Client: The target is Arabidopsis thaliana proteasome subunit alpha type-6-B, and the site is an alanine-rich helix with its neighboring loops and a second helix.

Target: MSRGSGAGYDRHITIFSPEGRLFQVEYAFKAVKAAGITSIGVRGKDSVCVVTQKKVPDKLLDQSSVSHLFPVTKYLGLLATGMTADSRSLVQQARNEAAEFRFQYGYEMPADILAKWIADKSQVYTQHAYMRPLGVVAMVLGIDEERGPLLYKCDPAGHFYGHKATSAGMKEQEAVNFLEKKMKENPAFTYDETVQTAISALQSVLQEDFKATEIEVGVVRADDPLFRSLRTEEIDEHLTAISERD

Starting 66-residue minibinder: SPLRFLASLTDEEIEQMRSKNEDAFQKLMQAIFDGDPNAEEILKEFFSQKGFTKEEKEKFLKKFFQ

The two are predicted to dock like this:
């Protein structure tokens, strides 16, 4: 793989927009934070869970139109936060690439291949004058036949890494600190623990008790590897379990 | 400059500006990020909204024009 090392090391790469303006990768990272959405990803023993805030700015909007969580294939989920137009463009291109992959190679695109493609797409902007980076952080989740549950995070600098737990957006370091503590206490989460740890991390760092309608939760499980978003009732059950434990 | 303004915002400042008018803030950030030549006018319109004190306006405008 031709990816760089460490997510933060390339944030100061200087690139130019099509208009000839100086554009640093750090501006793309800040644009992701400016969206104001915190996201958490947790990989358990046999599952992966991502959770993100769902802010609906207008009560008359269809809530599905403001989703940050997307199927790329039946088996691959993508969480994309940051600049909305960039996020939607990335999702559409990822779906097209996954369909092209299946057509060309005859099998479903693996999670690591999708993550690499996203990172390579972002890296193009760091190598071409007059292009700006995408203002998006992406999390890819899926079940791999050989490696089991996989969670990748792709940043605007063109890096991607497999994670046991990660976050994006506001309060990122606080979320990482919470997740590191939880993983030290329990290195092999069950499915329920995976989901509830992800939700707890989000609630802890934002200091909010979310309603089920205020978050999106996406999962893949080794015994049912179809990517899906949890229904409101399922999210409520997890929120209740967290509340009763605390 | 507009890009330096974006880079200079703290998490607290982002939340402060978002809380006043999230849709307008996102339009402003998109304009800055895209290098829109009207970003300065969009910023001035953003701060013309009710709910910004003079101190808040001056702080953010100072950052924008540094």
């Amino acid at each position: 793989m031709s990816r760089g090392s460490g997510a933060g090391y390339d944030r100061h790469i200087t690139i130019f927009s099509p208009e000839g303006r100086l554009f640093q990768v750090e501006y793309a990272f800040k644009a992701v934070k400016a969206a104001g959405i915190t996201s958490i990803g947790v990989r358990g023993k046999d599952s992966v869970c991502v959770v993100t805030q769902k802010k609906v700015p207008d009560k008359l909007l269809d809530q599905s139109s403001v989703s940050h969580l997307f199927p790329v294939t039946k088996y691959l989920g993508l969480l994309a936060t940051g600049m909305t137009a960039d996020s939607r463009s990335l999702v559409q291109q990822a779906r097209n690439e996954a369909a092209e992959f299946r057509f060309q190679y005859g099998y479903e695109m693996p999670a690591d291949i999708l993550a690499k493609w996203i990172a390579d797409k972002s890296q193009v902007y760091t190598q071409h004058a007059y292009m700006r980076p995408l203002g998006v952080v992406a999390m890819v989740l899926g079940i791999d036949e050989e490696r089991g549950p996989l969670l990748y995070k792709c940043d605007p600098a063109g890096h991607f890494y497999g994670h046991k737990a990660t976050s994006a957006g506001m309060k990122e370091q606080e979320a990482v600190n919470f997740l590191e503590k939880k993983m030290k206490e329990n290195p092999a989460f069950t499915y329920d623990e995976t989901v509830q740890t992800a939700i707890s991390a989000l609630q802890s760092v934002l200091q909010e008790d979310f309603k089920a309608t205020e978050i999106e939760v996406g999962v893949v499980r080794a015994d049912d590897p179809l990517f899906r978003s949890l229904r409101t009732e399922e999210i409520d059950e997890h929120l209740t379990a967290i509340s009763e434990r605390d | 400059s507009p890009l330096r303004f974006l880079a200079s915002l703290t998490d607290e400042e982002i939340e402060q500006m978002r809380s006043k008018n999230e849709d307008a803030f996102q339009k402003l950030m998109q304009a800055i990020f895209d290098g829109d030549p009207n970003a300065e006018e969009i910023l001035k319109e953003f701060f013309s909204q009710k709910g910004f004190t003079k101190e808040e306006k001056e702080k953010f405008l100072k950052k924008f024009f540094q």

Consultant: None of these binders has been made or assayed; structures and outcomes alike are computed. Residues belong to the binder unless we call them the target's.

Client: R18 rests on target G36, near the like-charged target K55, while G35 has no steady partner. What is the net effect of R18->Q + G35->Q?

Consultant: A large predicted loss in binding. No reliable docking emerges, so contacts cannot show which mutation is responsible.

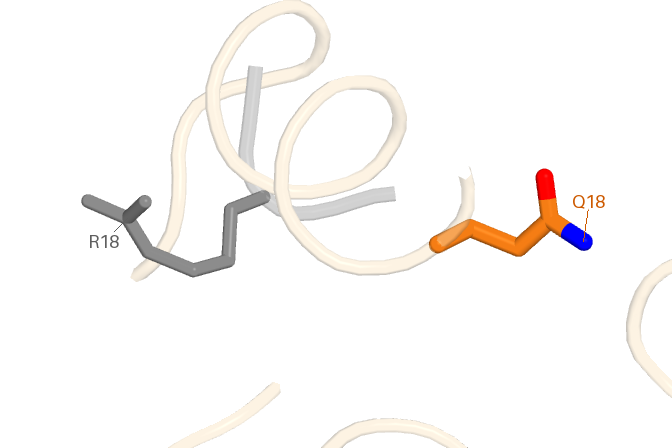
R18->Q, old binder overlaid on the new pose, with the old side chain gray, the new orange, and no target residue (otherwise blue) within range. In every panel, a dashed line is a polar contact in that particular model; some don't hold up in repeat predictions, and the text doesn't count them.

Client: D23 grazes target P57, and F33 nestles among target F23, A28, A31, M83, R132, L134 and G135. How does D23->E + F33->Y rank against the running best?

Consultant: They look equivalent in the predictions, so the start stays. Y33 hydrogen-bonds to the target's P133 backbone, but F25 and Q26 lose target A34, perhaps offsetting that.

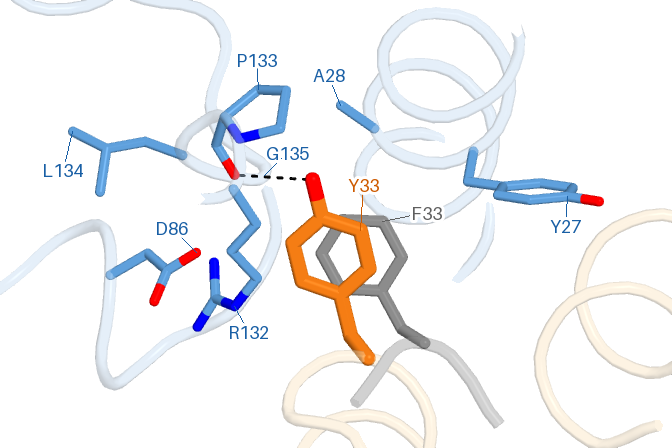
F33->Y with target Y27, A28, R132 and P133.

Client: Q26 hydrogen-bonds to the target's A34 backbone; S19 and G35 lack steady contacts. Would S19->G + Q26->E + G35->Q tighten or loosen the grip?

Consultant: Loosen it greatly, as modelled, leaving no dependable pose. Glycine may destabilize helix 2, and glutamate cannot donate a hydrogen bond as glutamine can.

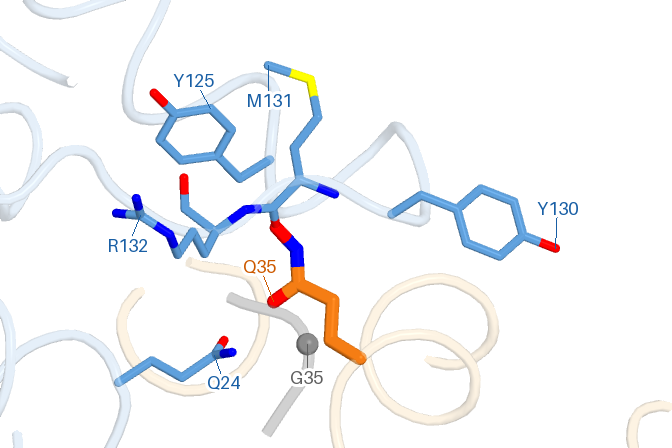
G35->Q, overlaid on the new pose, near target Y130, M131 and R132.

Client: L6 lies against target Y27 and K30, D23 brushes target P57, and M29 meets target A34. Is binding better with L6->G + D23->F + M29->R?

Consultant: No, it is predicted to be far worse, with placement uncertain. Replacing two hydrophobic contact residues with glycine and a charge plausibly undermines the interface.

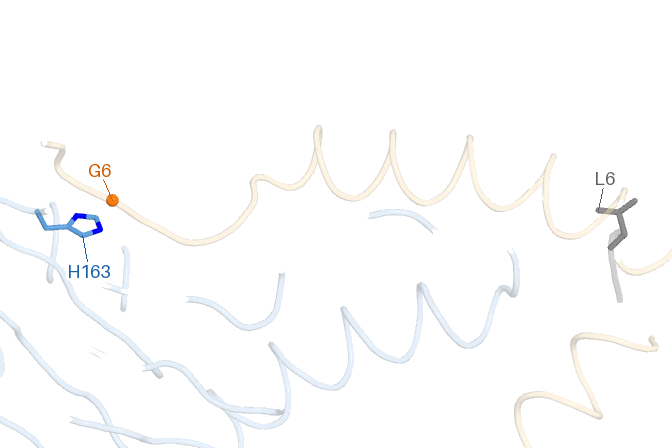
L6->G, overlaid on the new pose, near target H163.

Client: E22 skims target A35 and K55, and loop residue P37 has no regular partner. What is the net effect of E22->D + P37->Q?

Consultant: A predicted gain, making this variant the running best. Neither new residue holds the target, though Q26 now reaches target A35. Any benefit seems indirect.

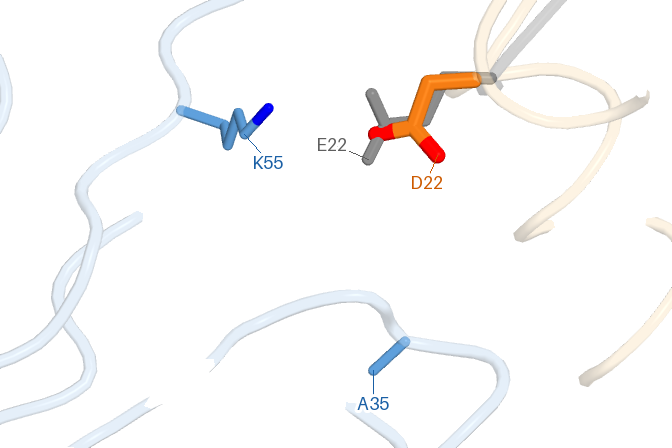
E22->D with target A35 and K55.

Client: F33 still occupies its pocket around target A31 and M83, and G35 remains free. Which binds more strongly, F33->Y + G35->Q or the running best?

Consultant: The variant is predicted stronger and is carried forward. Y33 keeps most of the pocket, meets target Y27 and bonds to the target's P133 backbone; Q35 stays unengaged. The hydroxyl may help, although the same mutation brings no gain alongside D23->E.

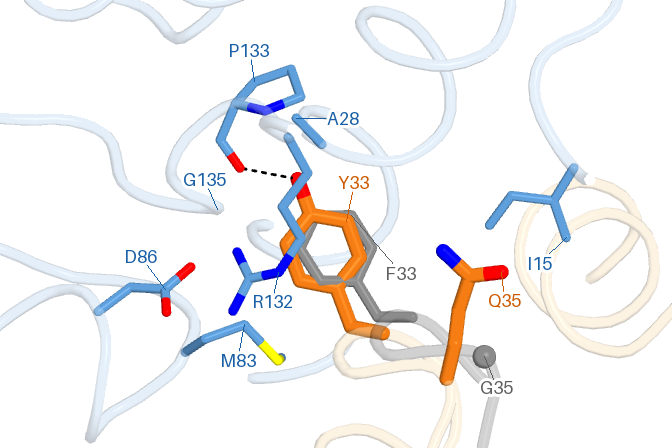
F33->Y + G35->Q with target I15, M83, R132 and P133.

Client: Q26 bonds to the target's A34 backbone and touches target A35; Q37 has no lasting contact. Would Q26->E + Q37->P tighten or loosen the grip?

Consultant: Loosen it sharply, by prediction, with no convincing pose. An acid may suit those backbone carbonyls poorly, but restoring proline could also contribute.

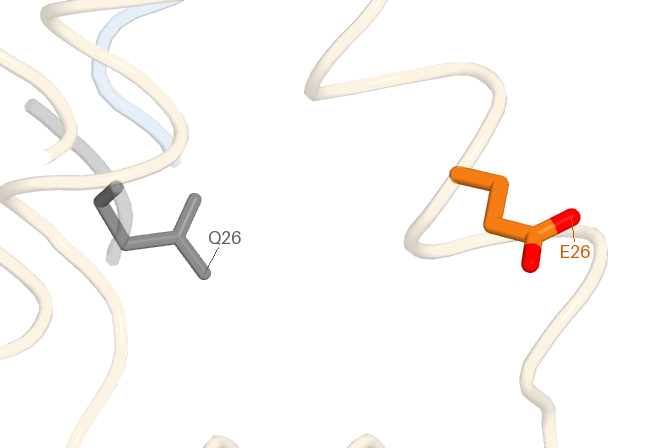
Q26->E, overlaid on the new pose, with no target residue within range.

Client: Y33 fills the pocket and bonds to target P133, while Q35 is free. Does Y33->D + Q35->Y bind better?

Consultant: No, computed binding is far worse, and no clear pose remains. Aspartate probably puts a small, charged group where a broad ring is needed.

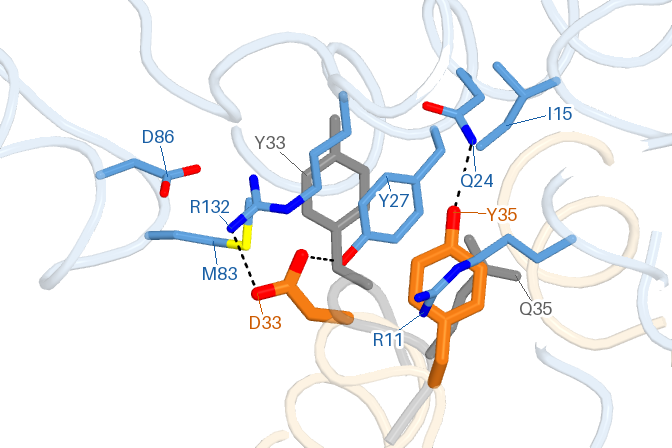
Y33->D + Q35->Y with target Y27, M83, D86 and R132.

Client: R18 touches target G36, D23 touches target P57, Y33 holds the pocket, and D34 salt-bridges target R132. What is the net effect of R18->Q + D23->E + Y33->F + D34->N?

Consultant: A predicted loss. Q18 bonds to the target's A34 backbone, but E23 leaves target P57, F33 lacks the bond to target P133, and N34 trades the salt bridge for a hydrogen bond. Any of these losses could matter.

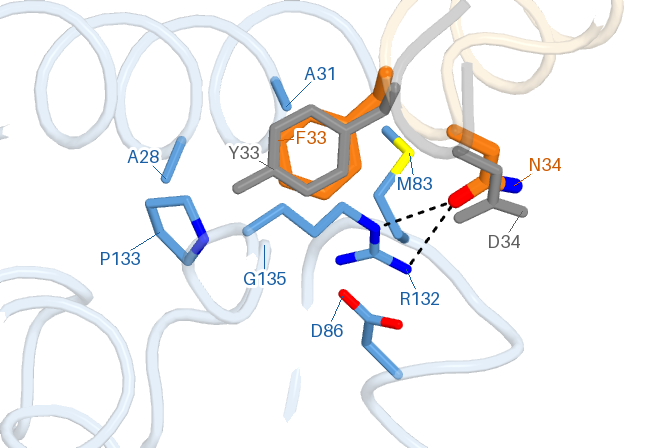
Y33->F + D34->N with target M83, D86, R132 and P133.

Client: With D23 against target P57 and Q35 unengaged, how does D23->N + Q35->L rank against the running best?

Consultant: About level in predicted binding, so it is not kept. N23 only grazes target P57 and L35 finds no partner, suggesting neither position bears much load.

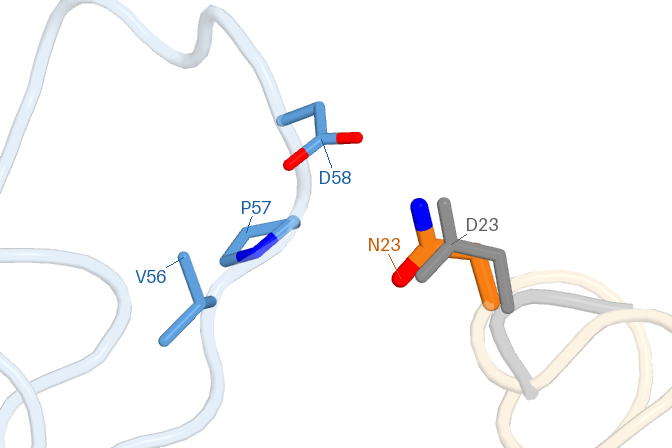
D23->N with target V56, P57 and D58.

Client: D11 salt-bridges target K33 and touches target M170; F25 covers target A34. Would D11->Y + F25->I tighten or loosen the grip?

Consultant: It is expected to loosen greatly, with no settled pose. Losing the charge pair, or swapping a flat ring for a branched side chain, may be responsible.

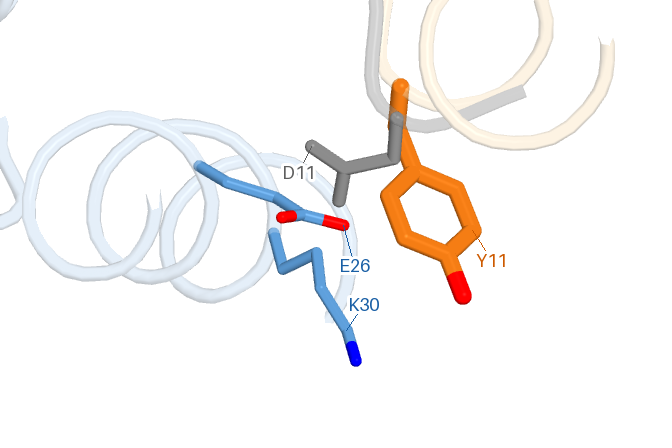
D11->Y, overlaid on the new pose, near target E26 and K30.

Client: L3 leans on target Y27, and R18 on target G36. Is binding better with L3->F + R18->Y?

Consultant: No, far worse in the prediction. The rings may be awkward to accommodate, but without a trustworthy pose that is conjecture.

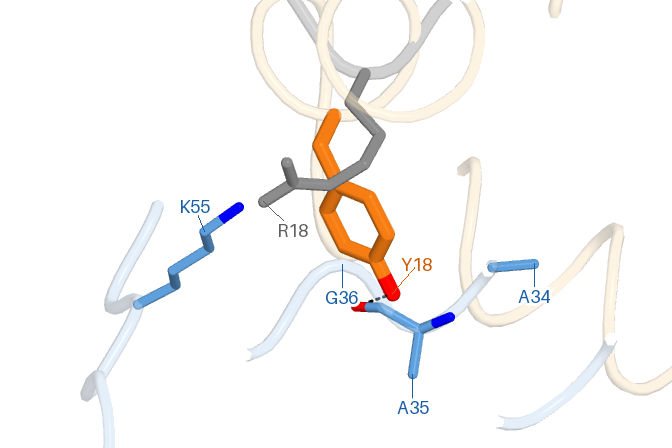
R18->Y with target A34, A35, G36 and K55.

Client: A7 touches target Y27 and F25 touches target A34; N21 and F65 have no steady partners. What is the net effect of A7->M + N21->S + F25->Y + F65->N?

Consultant: A computed gain, and all four mutations are kept. M7 spans target E26, Y27 and K30, Y25 bonds to the target's A34 backbone, and Q30 gains bonds to its T84 and A85 backbone. Methionine's reach and tyrosine's hydroxyl plausibly help, though neither is isolated.

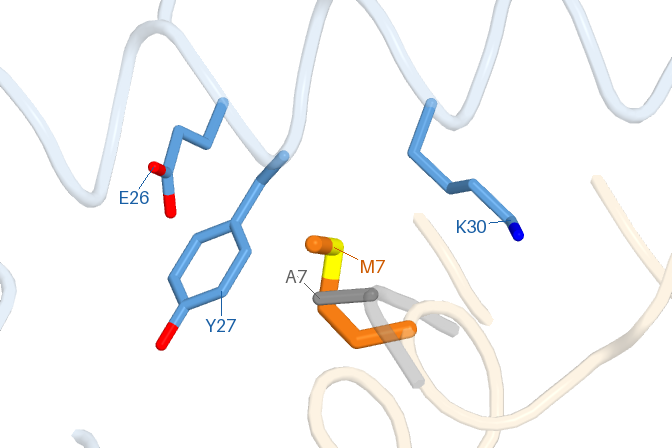
A7->M with target E26, Y27 and K30.

Client: L3 and M7 share target Y27, with M7 also on target E26 and K30. Which binds more strongly, L3->V + M7->K or the running best?

Consultant: The running best, by a wide predicted margin. V3 touches target F23 and Y27, and K7 salt-bridges target E26, but L6 and L9 lose target K30 and D11 loses its bridge to target K33. The new charge pair apparently cannot repay that disruption.

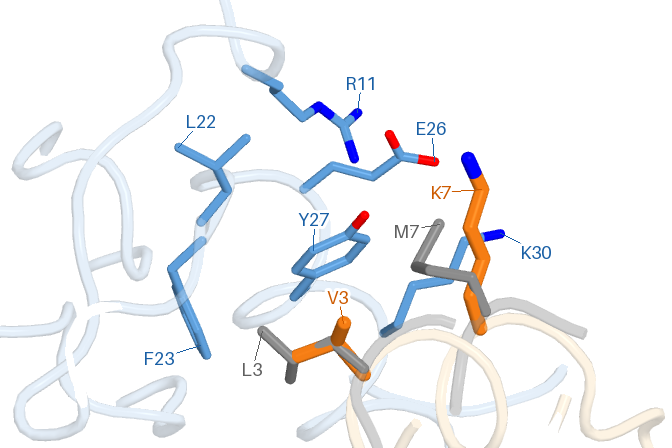
L3->V + M7->K with target F23, E26, Y27 and K30.

Client: R18 now bonds to the target's A35 and G36 backbone beside target K55, which D22 also touches; Q37 is free. Would R18->Q + D22->P + Q37->P tighten or loosen the grip?

Consultant: Tighten it slightly, as modelled, giving a new running best. Q18 bonds to target K55 and the target's A35 backbone, P22 meets target P57, and Q26 bonds to target T84. Relieving charge repulsion may help, and proline can suit a helix start. R18->Q also appears in losing variants, so context probably matters.

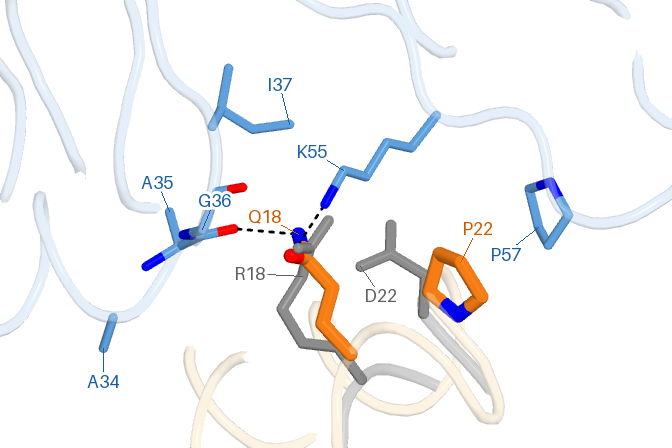
R18->Q + D22->P with target A35, G36, K55 and P57.

Client: Y25 bonds to the target's A34 backbone, and Q26 to its A35 backbone and T84. Does Y25->F + Q26->E bind better?

Consultant: No, it is predicted to be worse. E26 retains target T84, but both backbone bonds vanish, probably because both donor groups are gone.

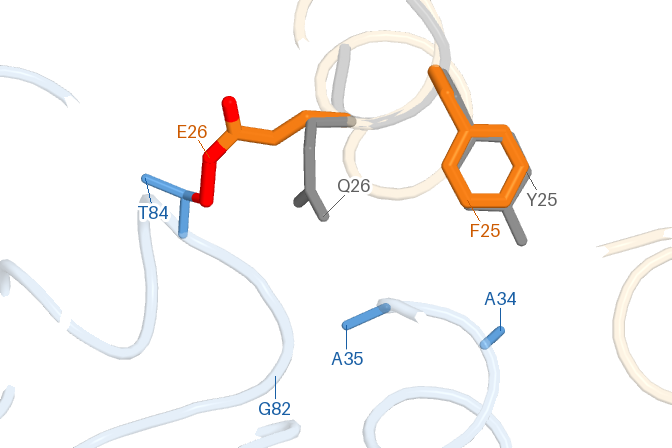
Y25->F + Q26->E with target A34, A35, G82 and T84.

Client: S1 and P2 lack steady contacts, while Q30 bonds to target D86 and the target's T84 and A85 backbone. What is the net effect of S1->Y + P2->W + Q30->H?

Consultant: A large predicted loss. Y1 and W2 find no partners, H30 keeps the backbone bonds but not the one to target D86, and L6 leaves target A31. These modest changes do not clearly explain such a drop.

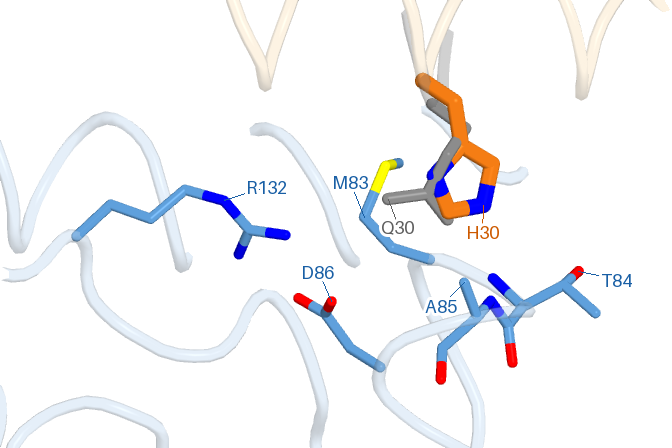
Q30->H with target M83, T84, A85 and D86.

Client: Which design is best overall?

Consultant: The one carrying A7->M + R18->Q + N21->S + E22->P + F25->Y + F33->Y + G35->Q + F65->N. It is predicted to bind far better than the start, with a confidently modelled interface.

Its sequence: SPLRFLMSLTDEEIEQMQSKSPDAYQKLMQAIYDQDPNAEEILKEFFSQKGFTKEEKEKFLKKFNQ

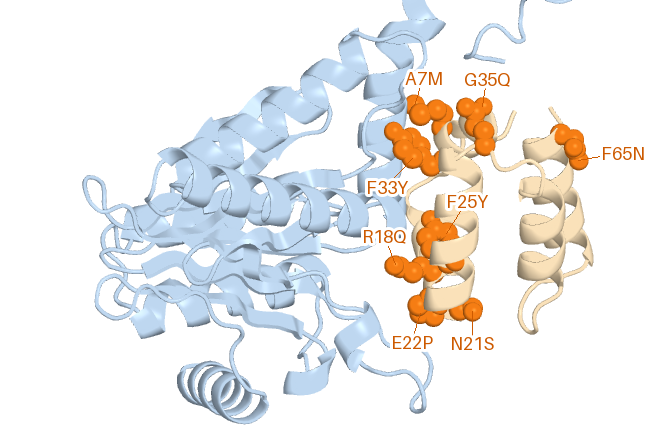
The final complex, target pale blue and binder pale orange, with side chains that differ from the start as orange spheres.

Client: What does this target want from a binder?

Consultant: The predictions favor an aromatic ring at binder position 33, in the pocket around target A28, A31 and M83, where tyrosine can also bond to target P133. They favor hydrophobic L3, L6 and M7 along target Y27, K30 and A31, and acids at 11 and 34 facing target K33 and R132. Hydrogen-bond donors Q18, Y25, Q26 and Q30 suit the exposed backbone around target A34, A35, T84 and A85.

They disfavor acids at 26 or 33, removing helix 1's hydrophobic contacts, and gaining a salt bridge at the expense of established contacts. Positions 23 and 35 appear more tolerant. Because every variant combines mutations, these preferences for individual positions remain inferences.